The target is a nuclease from Cyanobacteriota.

Target sequence: MVQALSDDSFQADVEHLSLLTTDLWYPSETDAPVTVVAWPAPLADPWPPLPSGSVVTEHPADQFFRPILSQPFWHSAQGEHLAQRYQALQDFLYTHLTNLRTYRVGQVEVTLSIMGHHASGGCLGVQTTLVET

Starting minibinder sequence: MSKKERRREEMKRESRAFFEELLEIAREEGLEENAANAEELLGKDVDLSESQMRTVLKNFEKQGNMSEAEQREVARRALEAMERALQ

Predicted complex (target, then binder):
């Protein structure tokens, strides 16, 4: 019973997160989509096995959203509605997950993710791609 | 100036040209809200990404109740203005 409720709530949260990220982009020089990352079972690390030599760094959770939400565009009539989408995404993650952290994987082509632990035991979050030269 | 700084300056020039063209279109068509929005963004000296520009275009088209043909013409003019800004 408890496991079945946890599995149902995990899938419901994955579906909600998918709706929040539909056609959502991370505004950068790369300008890549934001996509859901979901692992229904606990992982030692919040990411899948990586190629040899991969660099992973861990950062405070707010590093994912701070660069987006600090831009002047979001304080304009044109950007306000889209900024609300990023706020809603942030609120959802902070409300439904614990131990949230931002991860950067790679060096030139960087996978940027924000991931946390779900009450069901799984890991959930979102990711995007950056190119940093 | 570094390569990163040069690209950011180019993005600012593109963004300025983008909004200047939208403002011109808005004034030609008598679209007061569209014009006010473009003027606001020009004042903020932004360096928009492609997805942010796409969002602005979508909003511009919606606020102007534009046909598909009008939407294509706005996009064409905006892109042309941005290309000129980098020459």
């Amino acid at each position: 019973m408890v496991q079945a409720l946890s599995d149902d709530s995990f899938q419901a949260d994955v579906e909600h997160l998918s709706l929040l990220t539909t056609d959502l982009w991370y505004p950068s020089e790369t300008d890549a989509p934001v996509t859901v990352v979901a692992w229904p079972a606990p992982l030692a690390d919040p990411w899948p096995p990586l190629p040899s030599g991969s660099v992973v760094t861990e950062h405070p959770a707010d590093q994912f959203f701070r660069p987006i939400l600090s831009q002047p565009f979001w304080h304009s009539a044109q950007g306000e509605h889209l900024a609300q989408r990023y706020q809603a995404l942030q609120d959802f993650l902070y409300t439904h997950l614990t131990n949230l952290r931002t991860y950067r994987v790679g060096q030139v082509e960087v996978t940027l993710s924000i991931m946390g632990h779900h009450a069901s035991g799984g890991c959930l979050g979102v990711q995007t791609t950056l190119v940093e030269t | 100036m570094s390569k990163k700084e040069r690209r950011r300056e180019e993005m600012k020039r593109e963004s300025r040209a983008f909004f200047e063209e939208l403002l011109e279109i808005a004034r030609e068509e008598g679209l007061e809200e569209n014009a006010a929005n473009a003027e606001e963004l020009l004042g903020k000296d932004v360096d928009l990404s492609e997805s942010q520009m796409r969002t602005v275009l979508k909003n511009f088209e919606k606020q102007g109740n534009m046909s598909e043909a009008e939407q294509r013409e706005v996009a064409r003019r905006a892109l042309e203005a941005m290309e000129r800004a980098l020459q």

The structures here are computed rather than measured, so every effect on binding is a prediction.

## Mutant 1: S51->D

The binder's S51, in helix 3, rests against target W25 and hydrogen-bonds to target D31 through both backbone and side chain. With aspartate here, the mutant is predicted to bind worse than its parent, the starting design. It has no reliable bound position, plausibly because the new negative charge repels D31.

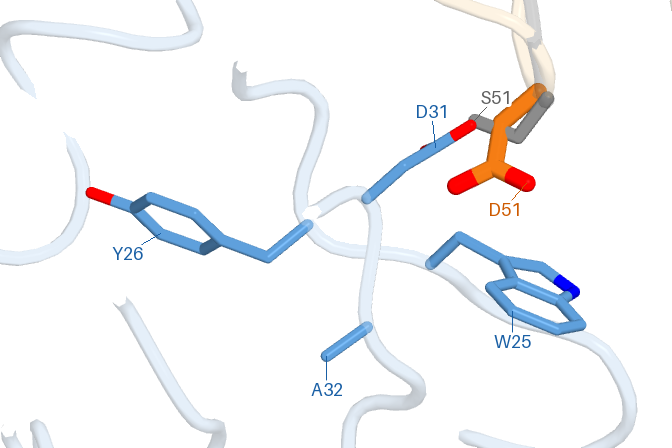
S51->D overlaid on the parent's pose near target W25 and D31, with the old side chain gray, the new one orange and target residues blue. Here and below, any dashes link polar atoms that lie close in one sampled model; the text counts only contacts that most of the models share.

## Mutant 2: L41->I

In helix 2, L41 lies against target F73, S76 and Q78. Swapping it for isoleucine weakens the modelled interaction and leaves the binder's placement uncertain. The two side chains are similarly hydrophobic, so shape is the likely issue: isoleucine branches closer to the backbone.

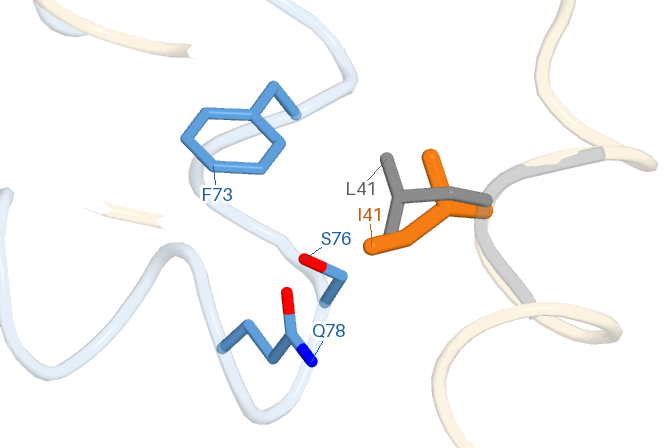
L41->I beside target F73, S76 and Q78.

## Mutant 3: E40->L/K44->E/S49->K

On helix 2, E40 touches target S76 and hydrogen-bonds to the backbone of A77, while K44 meets target P72 and S76. The binder's loop residue S49 contacts target P27 and hydrogen-bonds to D31.

This mutant ranks lower, with no dependable complex to inspect. Leucine cannot make the side-chain hydrogen bond of E40, and lysine may be too long to replace serine, but any of the substitutions could be responsible.

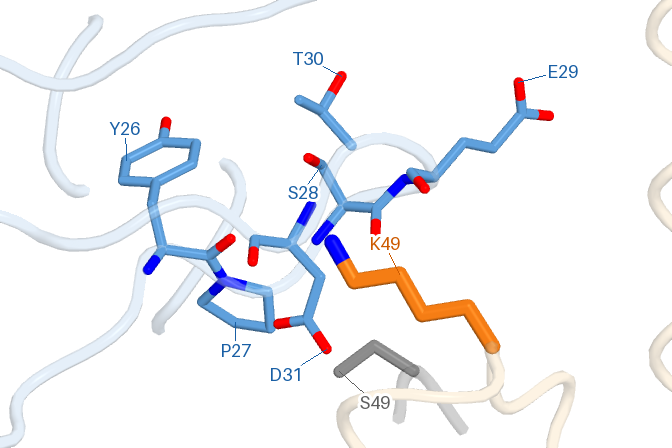
S49->K superimposed on the parent's pose, near target P27, E29 and D31.

## Mutant 4: R54->Q

R54 sits in helix 3 and makes no consistent contact with the target. Replacing it with glutamine brings a predicted loss and an unresolved binding geometry. The contacts don't explain this, though removing a positive charge might reduce attraction to an acidic target.

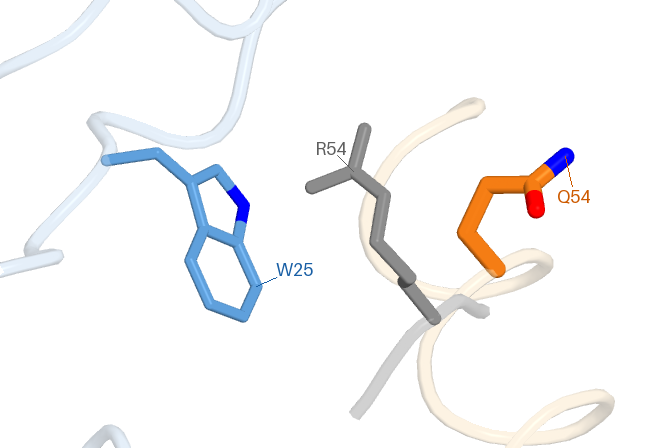
R54->Q with target W25 nearby.

## Mutant 5: N37->G/K44->L/N59->D

N37 in helix 2 touches target Q78, and N59 in helix 3 hydrogen-bonds to that residue's backbone and side chain. The binder's K44 lies against target P72 and S76.

The combination is inferior by the score and does not dock convincingly. Glycine may loosen helix 2, and aspartate lacks asparagine's hydrogen-bond donor, although the effects cannot be separated.

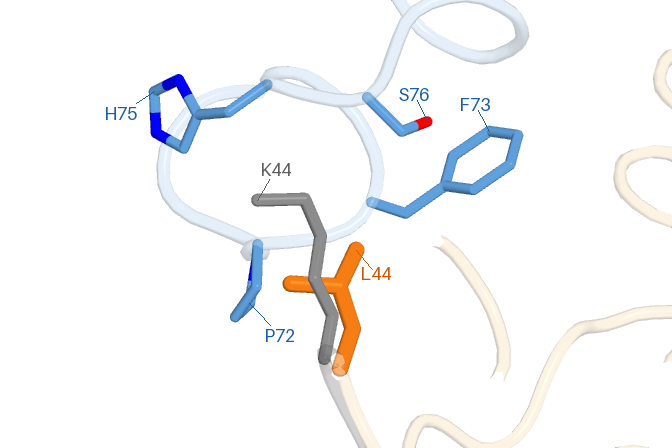
K44->L next to target P72, F73 and S76.

## Mutant 6: E50->P/S51->H/Q52->M

At the start of helix 3, the backbones of E50 and S51 hydrogen-bond to target D31, as does the serine hydroxyl. Their neighbor Q52 nestles against target P27, F73 and W74 and hydrogen-bonds to Q71.

The modelled interaction gets weaker, and no clear arrangement emerges. Losing the hydroxyl and the amide could matter, as could proline, which has no backbone NH to offer D31.

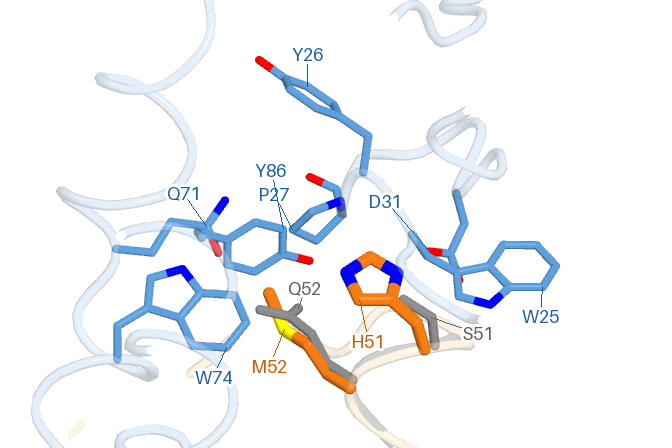
S51->H/Q52->M laid onto the parent's pose among target W25, P27, D31, Q71 and W74.

## Mutant 7: S49->V/E50->K/V56->F

The binder's S49 and the backbone of E50 hydrogen-bond to target D31, though E50 also brings a like charge close to it. Further along helix 3, V56 touches target F73.

This mutant is predicted to bind worse, and its contacts are too uncertain to read. Any benefit from reversing the charge may be outweighed by losing the serine hydroxyl or crowding F73.

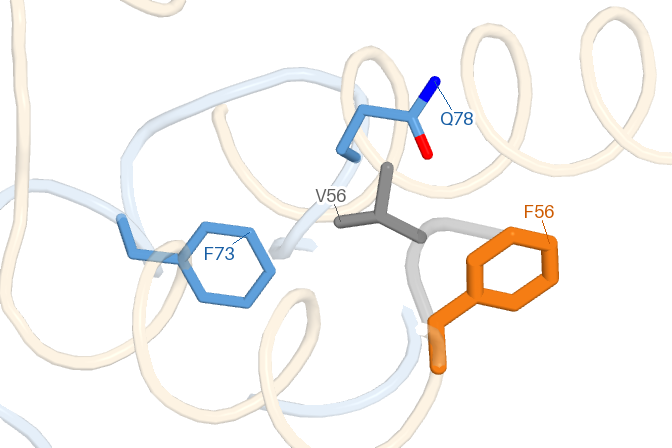
V56->F overlaid on the parent's pose beside target F73 and Q78.

## Mutant 8: L41->T/S51->Y/Q52->L

L41 in helix 2 and Q52 in helix 3 both contact target F73, while S51 sits by target W25 and D31. Changing them together ranks lower and yields no trustworthy bound structure. Disturbed packing around F73 is one possible cause, but the result gives no verdict on any individual substitution.

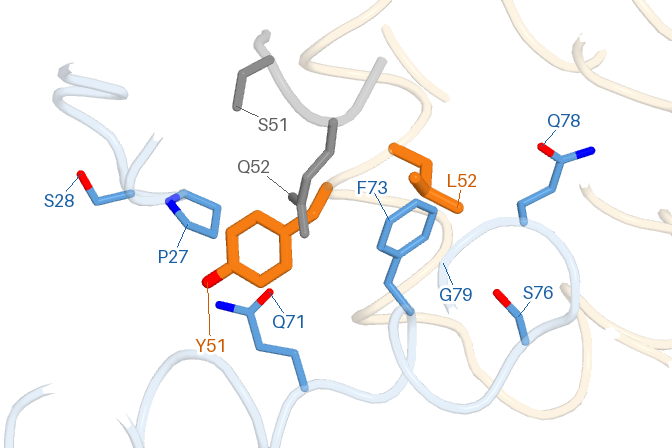
S51->Y/Q52->L placed on the parent's pose, with target P27, Q71, F73 and Q78.

## Mutant 9: T55->H

T55, in helix 3, only grazes target L82. Histidine in its place produces a large predicted gain.

The new ring rests against L82 and hydrogen-bonds to the backbone of target Q78. Histidine probably spans a gap that threonine is too short to cross, supplying both a flat packing surface and a polar nitrogen. This mutant becomes the parent.

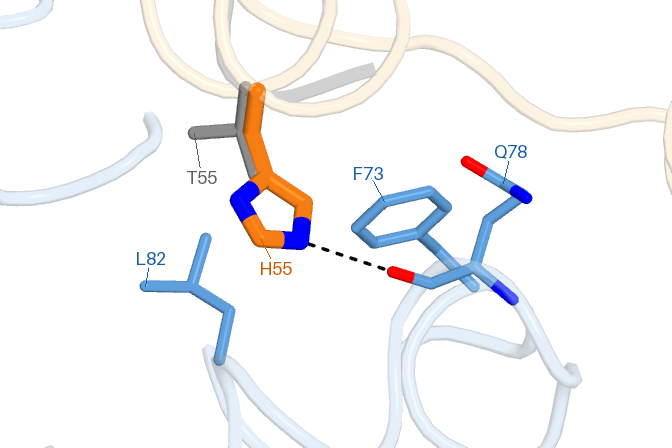
T55->H among target F73, Q78 and L82.

## Mutant 10: S51->Y

In the new parent, S51 still touches target W25 and hydrogen-bonds to D31. With tyrosine here, the modelled interaction gets stronger.

Y51 gives up the side-chain bond to target D31 but keeps the backbone one. It lies against target W25, D31 and L82 and hydrogen-bonds to the backbone of W25. Elsewhere, binder R7 gains a salt bridge with target E29, while target D31 is no longer packed against binder S49 or close to the charge of binder E50.

Tyrosine likely suits this site because its ring covers nonpolar surface while its hydroxyl reaches the target backbone. The substitution is kept, even though it was part of the lower-ranking mutant 8.

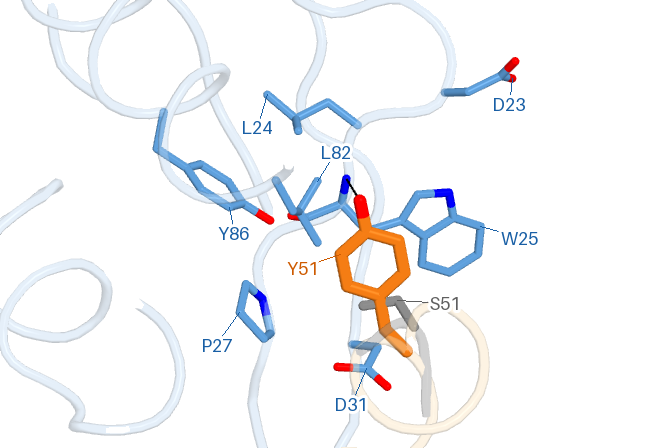
S51->Y surrounded by target W25, P27, D31 and L82.

## Mutant 11: S15->T

S15 lies in helix 1, with no lasting target contact. The threonine mutant ranks about level with the parent. It makes no steady contact either, as one might expect of a conservative substitution away from the interface, and it is not carried forward.

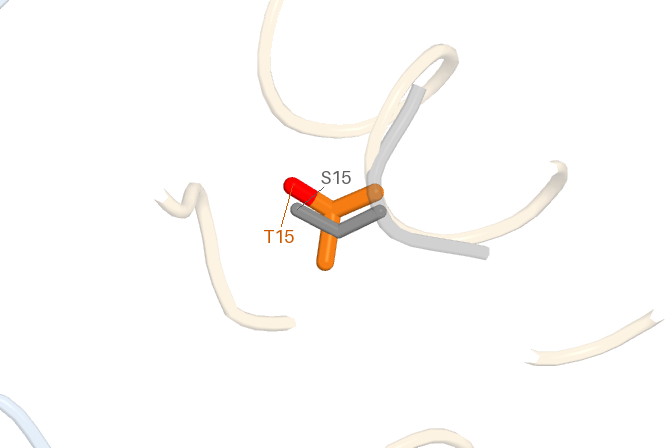
S15->T, with no target residue close enough to draw.

## Mutant 12: N37->S/A38->F/Q63->E

In helix 2, N37 touches target Q78. Neither its neighbor A38 nor the binder's loop residue Q63 engages the target consistently. The mutant is predicted to bind better.

S37 now hydrogen-bonds to target Q78, F38 presses against it, and binder N34 gains a hydrogen bond to it as well. E63 has no steady contact. Meanwhile, binder E40 and K44 let go of target S76, and E40 loses its bond to target A77.

Enclosing Q78 with polar partners and an aromatic ring may more than repay those losses, though no single substitution can take the credit. All three pass into the new parent.

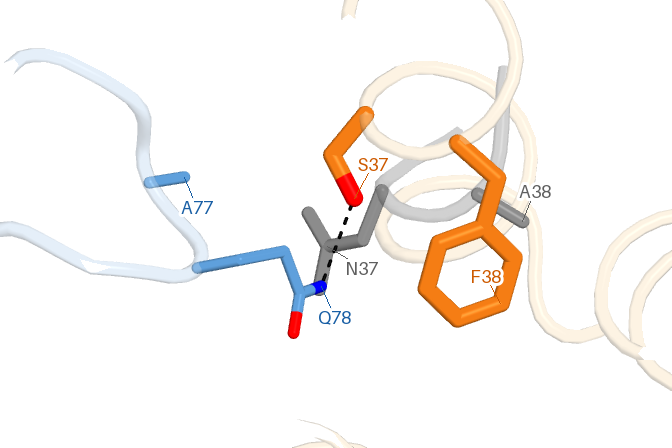
N37->S/A38->F beside target A77 and Q78.

## Mutant 13: R7->Q/L48->F/N59->Q

R7 in helix 1 contacts target E29, L48 in the loop touches target F73, and N59 in helix 3 hydrogen-bonds to target Q78.

The predicted loss is large, and the binder can no longer be placed with confidence. Removing a positive charge near E29, crowding F73 or overshooting Q78 with a longer amide could each contribute.

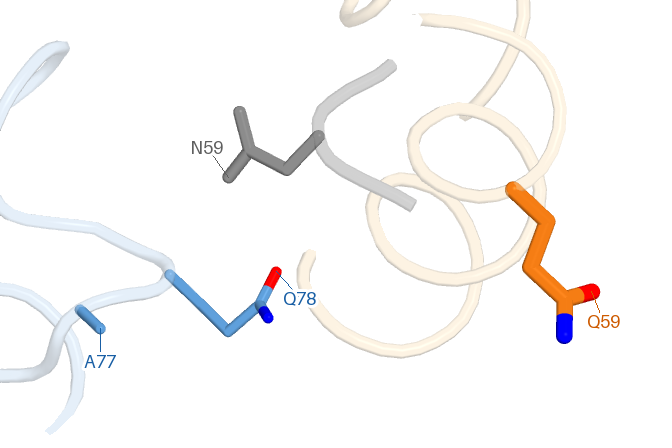
N59->Q superimposed on the parent's pose near target A77 and Q78.

## Mutant 14: E14->R/Y51->S/H55->Y

E14, in helix 1, has no stable target contact. In helix 3, Y51 covers target W25, D31 and L82, while H55 touches L82 and bonds to the backbone of target Q78. This mutant ranks far lower than the parent.

R14 makes no steady contact. S51 regains its side-chain bond to target D31 but loses the L82 contact and the bond to the W25 backbone. Y55 lies against target W25 and L82, bonding to the backbone of L82 instead of Q78. The helix 3 substitutions are the likelier causes, but this mutant cannot tell them apart.

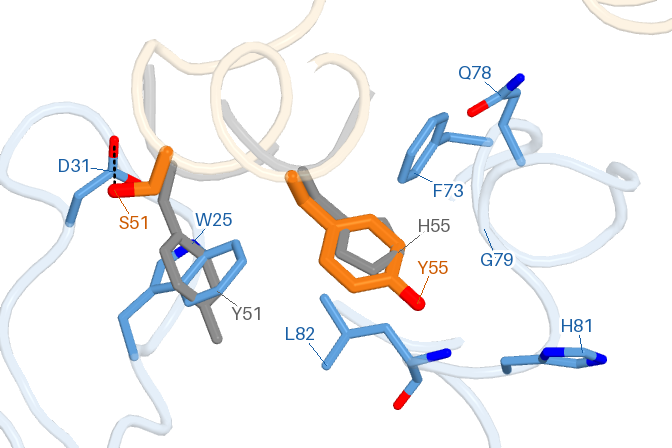
Y51->S/H55->Y with target W25, D31, Q78 and L82.

## Mutant 15: Y51->S

Here only Y51 changes, removing the ring that meets target W25, D31 and L82. The mutant is far inferior by the score.

Serine still touches W25 and bonds to D31, but it reaches neither L82 nor the W25 backbone. Binder R7 also loses target E29, and binder N34 its bond to target Q78. This reversion alone could account for mutant 14, which leaves the effect of H55->Y unknown.

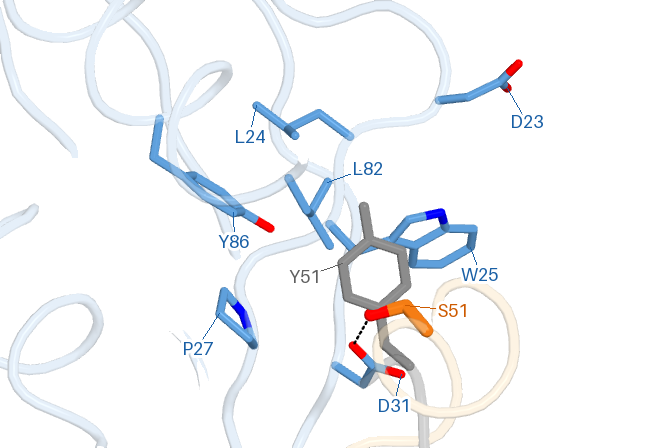
Y51->S near target W25, P27, D31 and L82.

## Mutant 16: Q52->I

Q52, in helix 3, fits against target P27, F73 and W74. With isoleucine, the design is predicted to bind far worse, and no credible bound arrangement appears.

The starting design's hydrogen bond to target Q71 is already absent in this parent, so its loss is not the explanation. More likely, a short, branched side chain cannot follow glutamine's path between these rings.

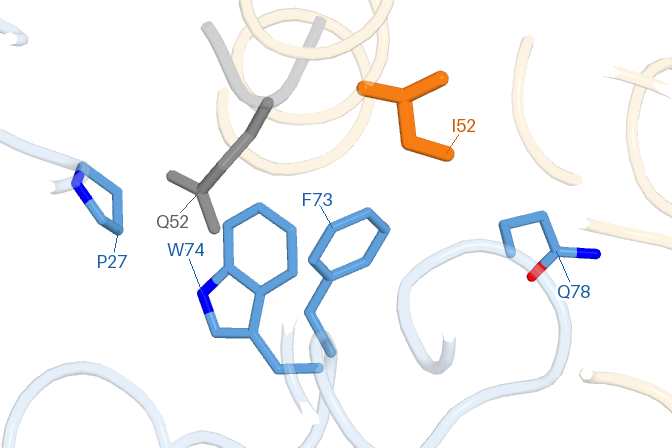
Q52->I beside target P27, F73 and W74.

The best design overall is mutant 12, which carries N37->S/A38->F/S51->Y/T55->H/Q63->E. It ranks far higher than the start, and its interface is predicted with confidence.

Final sequence: MSKKERRREEMKRESRAFFEELLEIAREEGLEENAASFEELLGKDVDLSEYQMRHVLKNFEKEGNMSEAEQREVARRALEAMERALQ

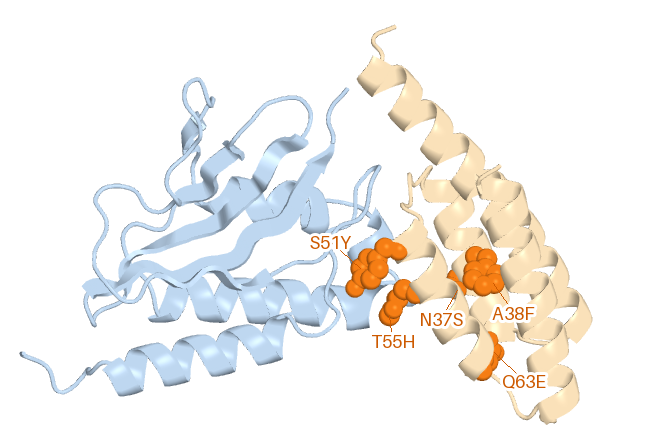
The final complex, with the target pale blue, the binder pale orange and side chains that differ from the start as orange spheres.

Against this target, the predictions favor helix 3 side chains that both pack and reach a backbone hydrogen-bond partner. The clearest cases are tyrosine at 51, bonding to target W25, and histidine at 55, bonding to target Q78, with both rings touching target L82. They also favor surrounding Q78 with the binder's small polar N34, S37 and N59 and aromatic F38, although that evidence comes from combined substitutions.

Around target F73, the predictions favor keeping leucine at 41 and glutamine at 52, and avoiding isoleucine at either. Aspartate at 51, next to target D31, is also disfavored, as is trading the binder's R54 for glutamine. More tentatively, they support aliphatic side chains at 48 and 56, serine at 49, and a backbone at 50 and 51 that is free to hydrogen-bond to D31.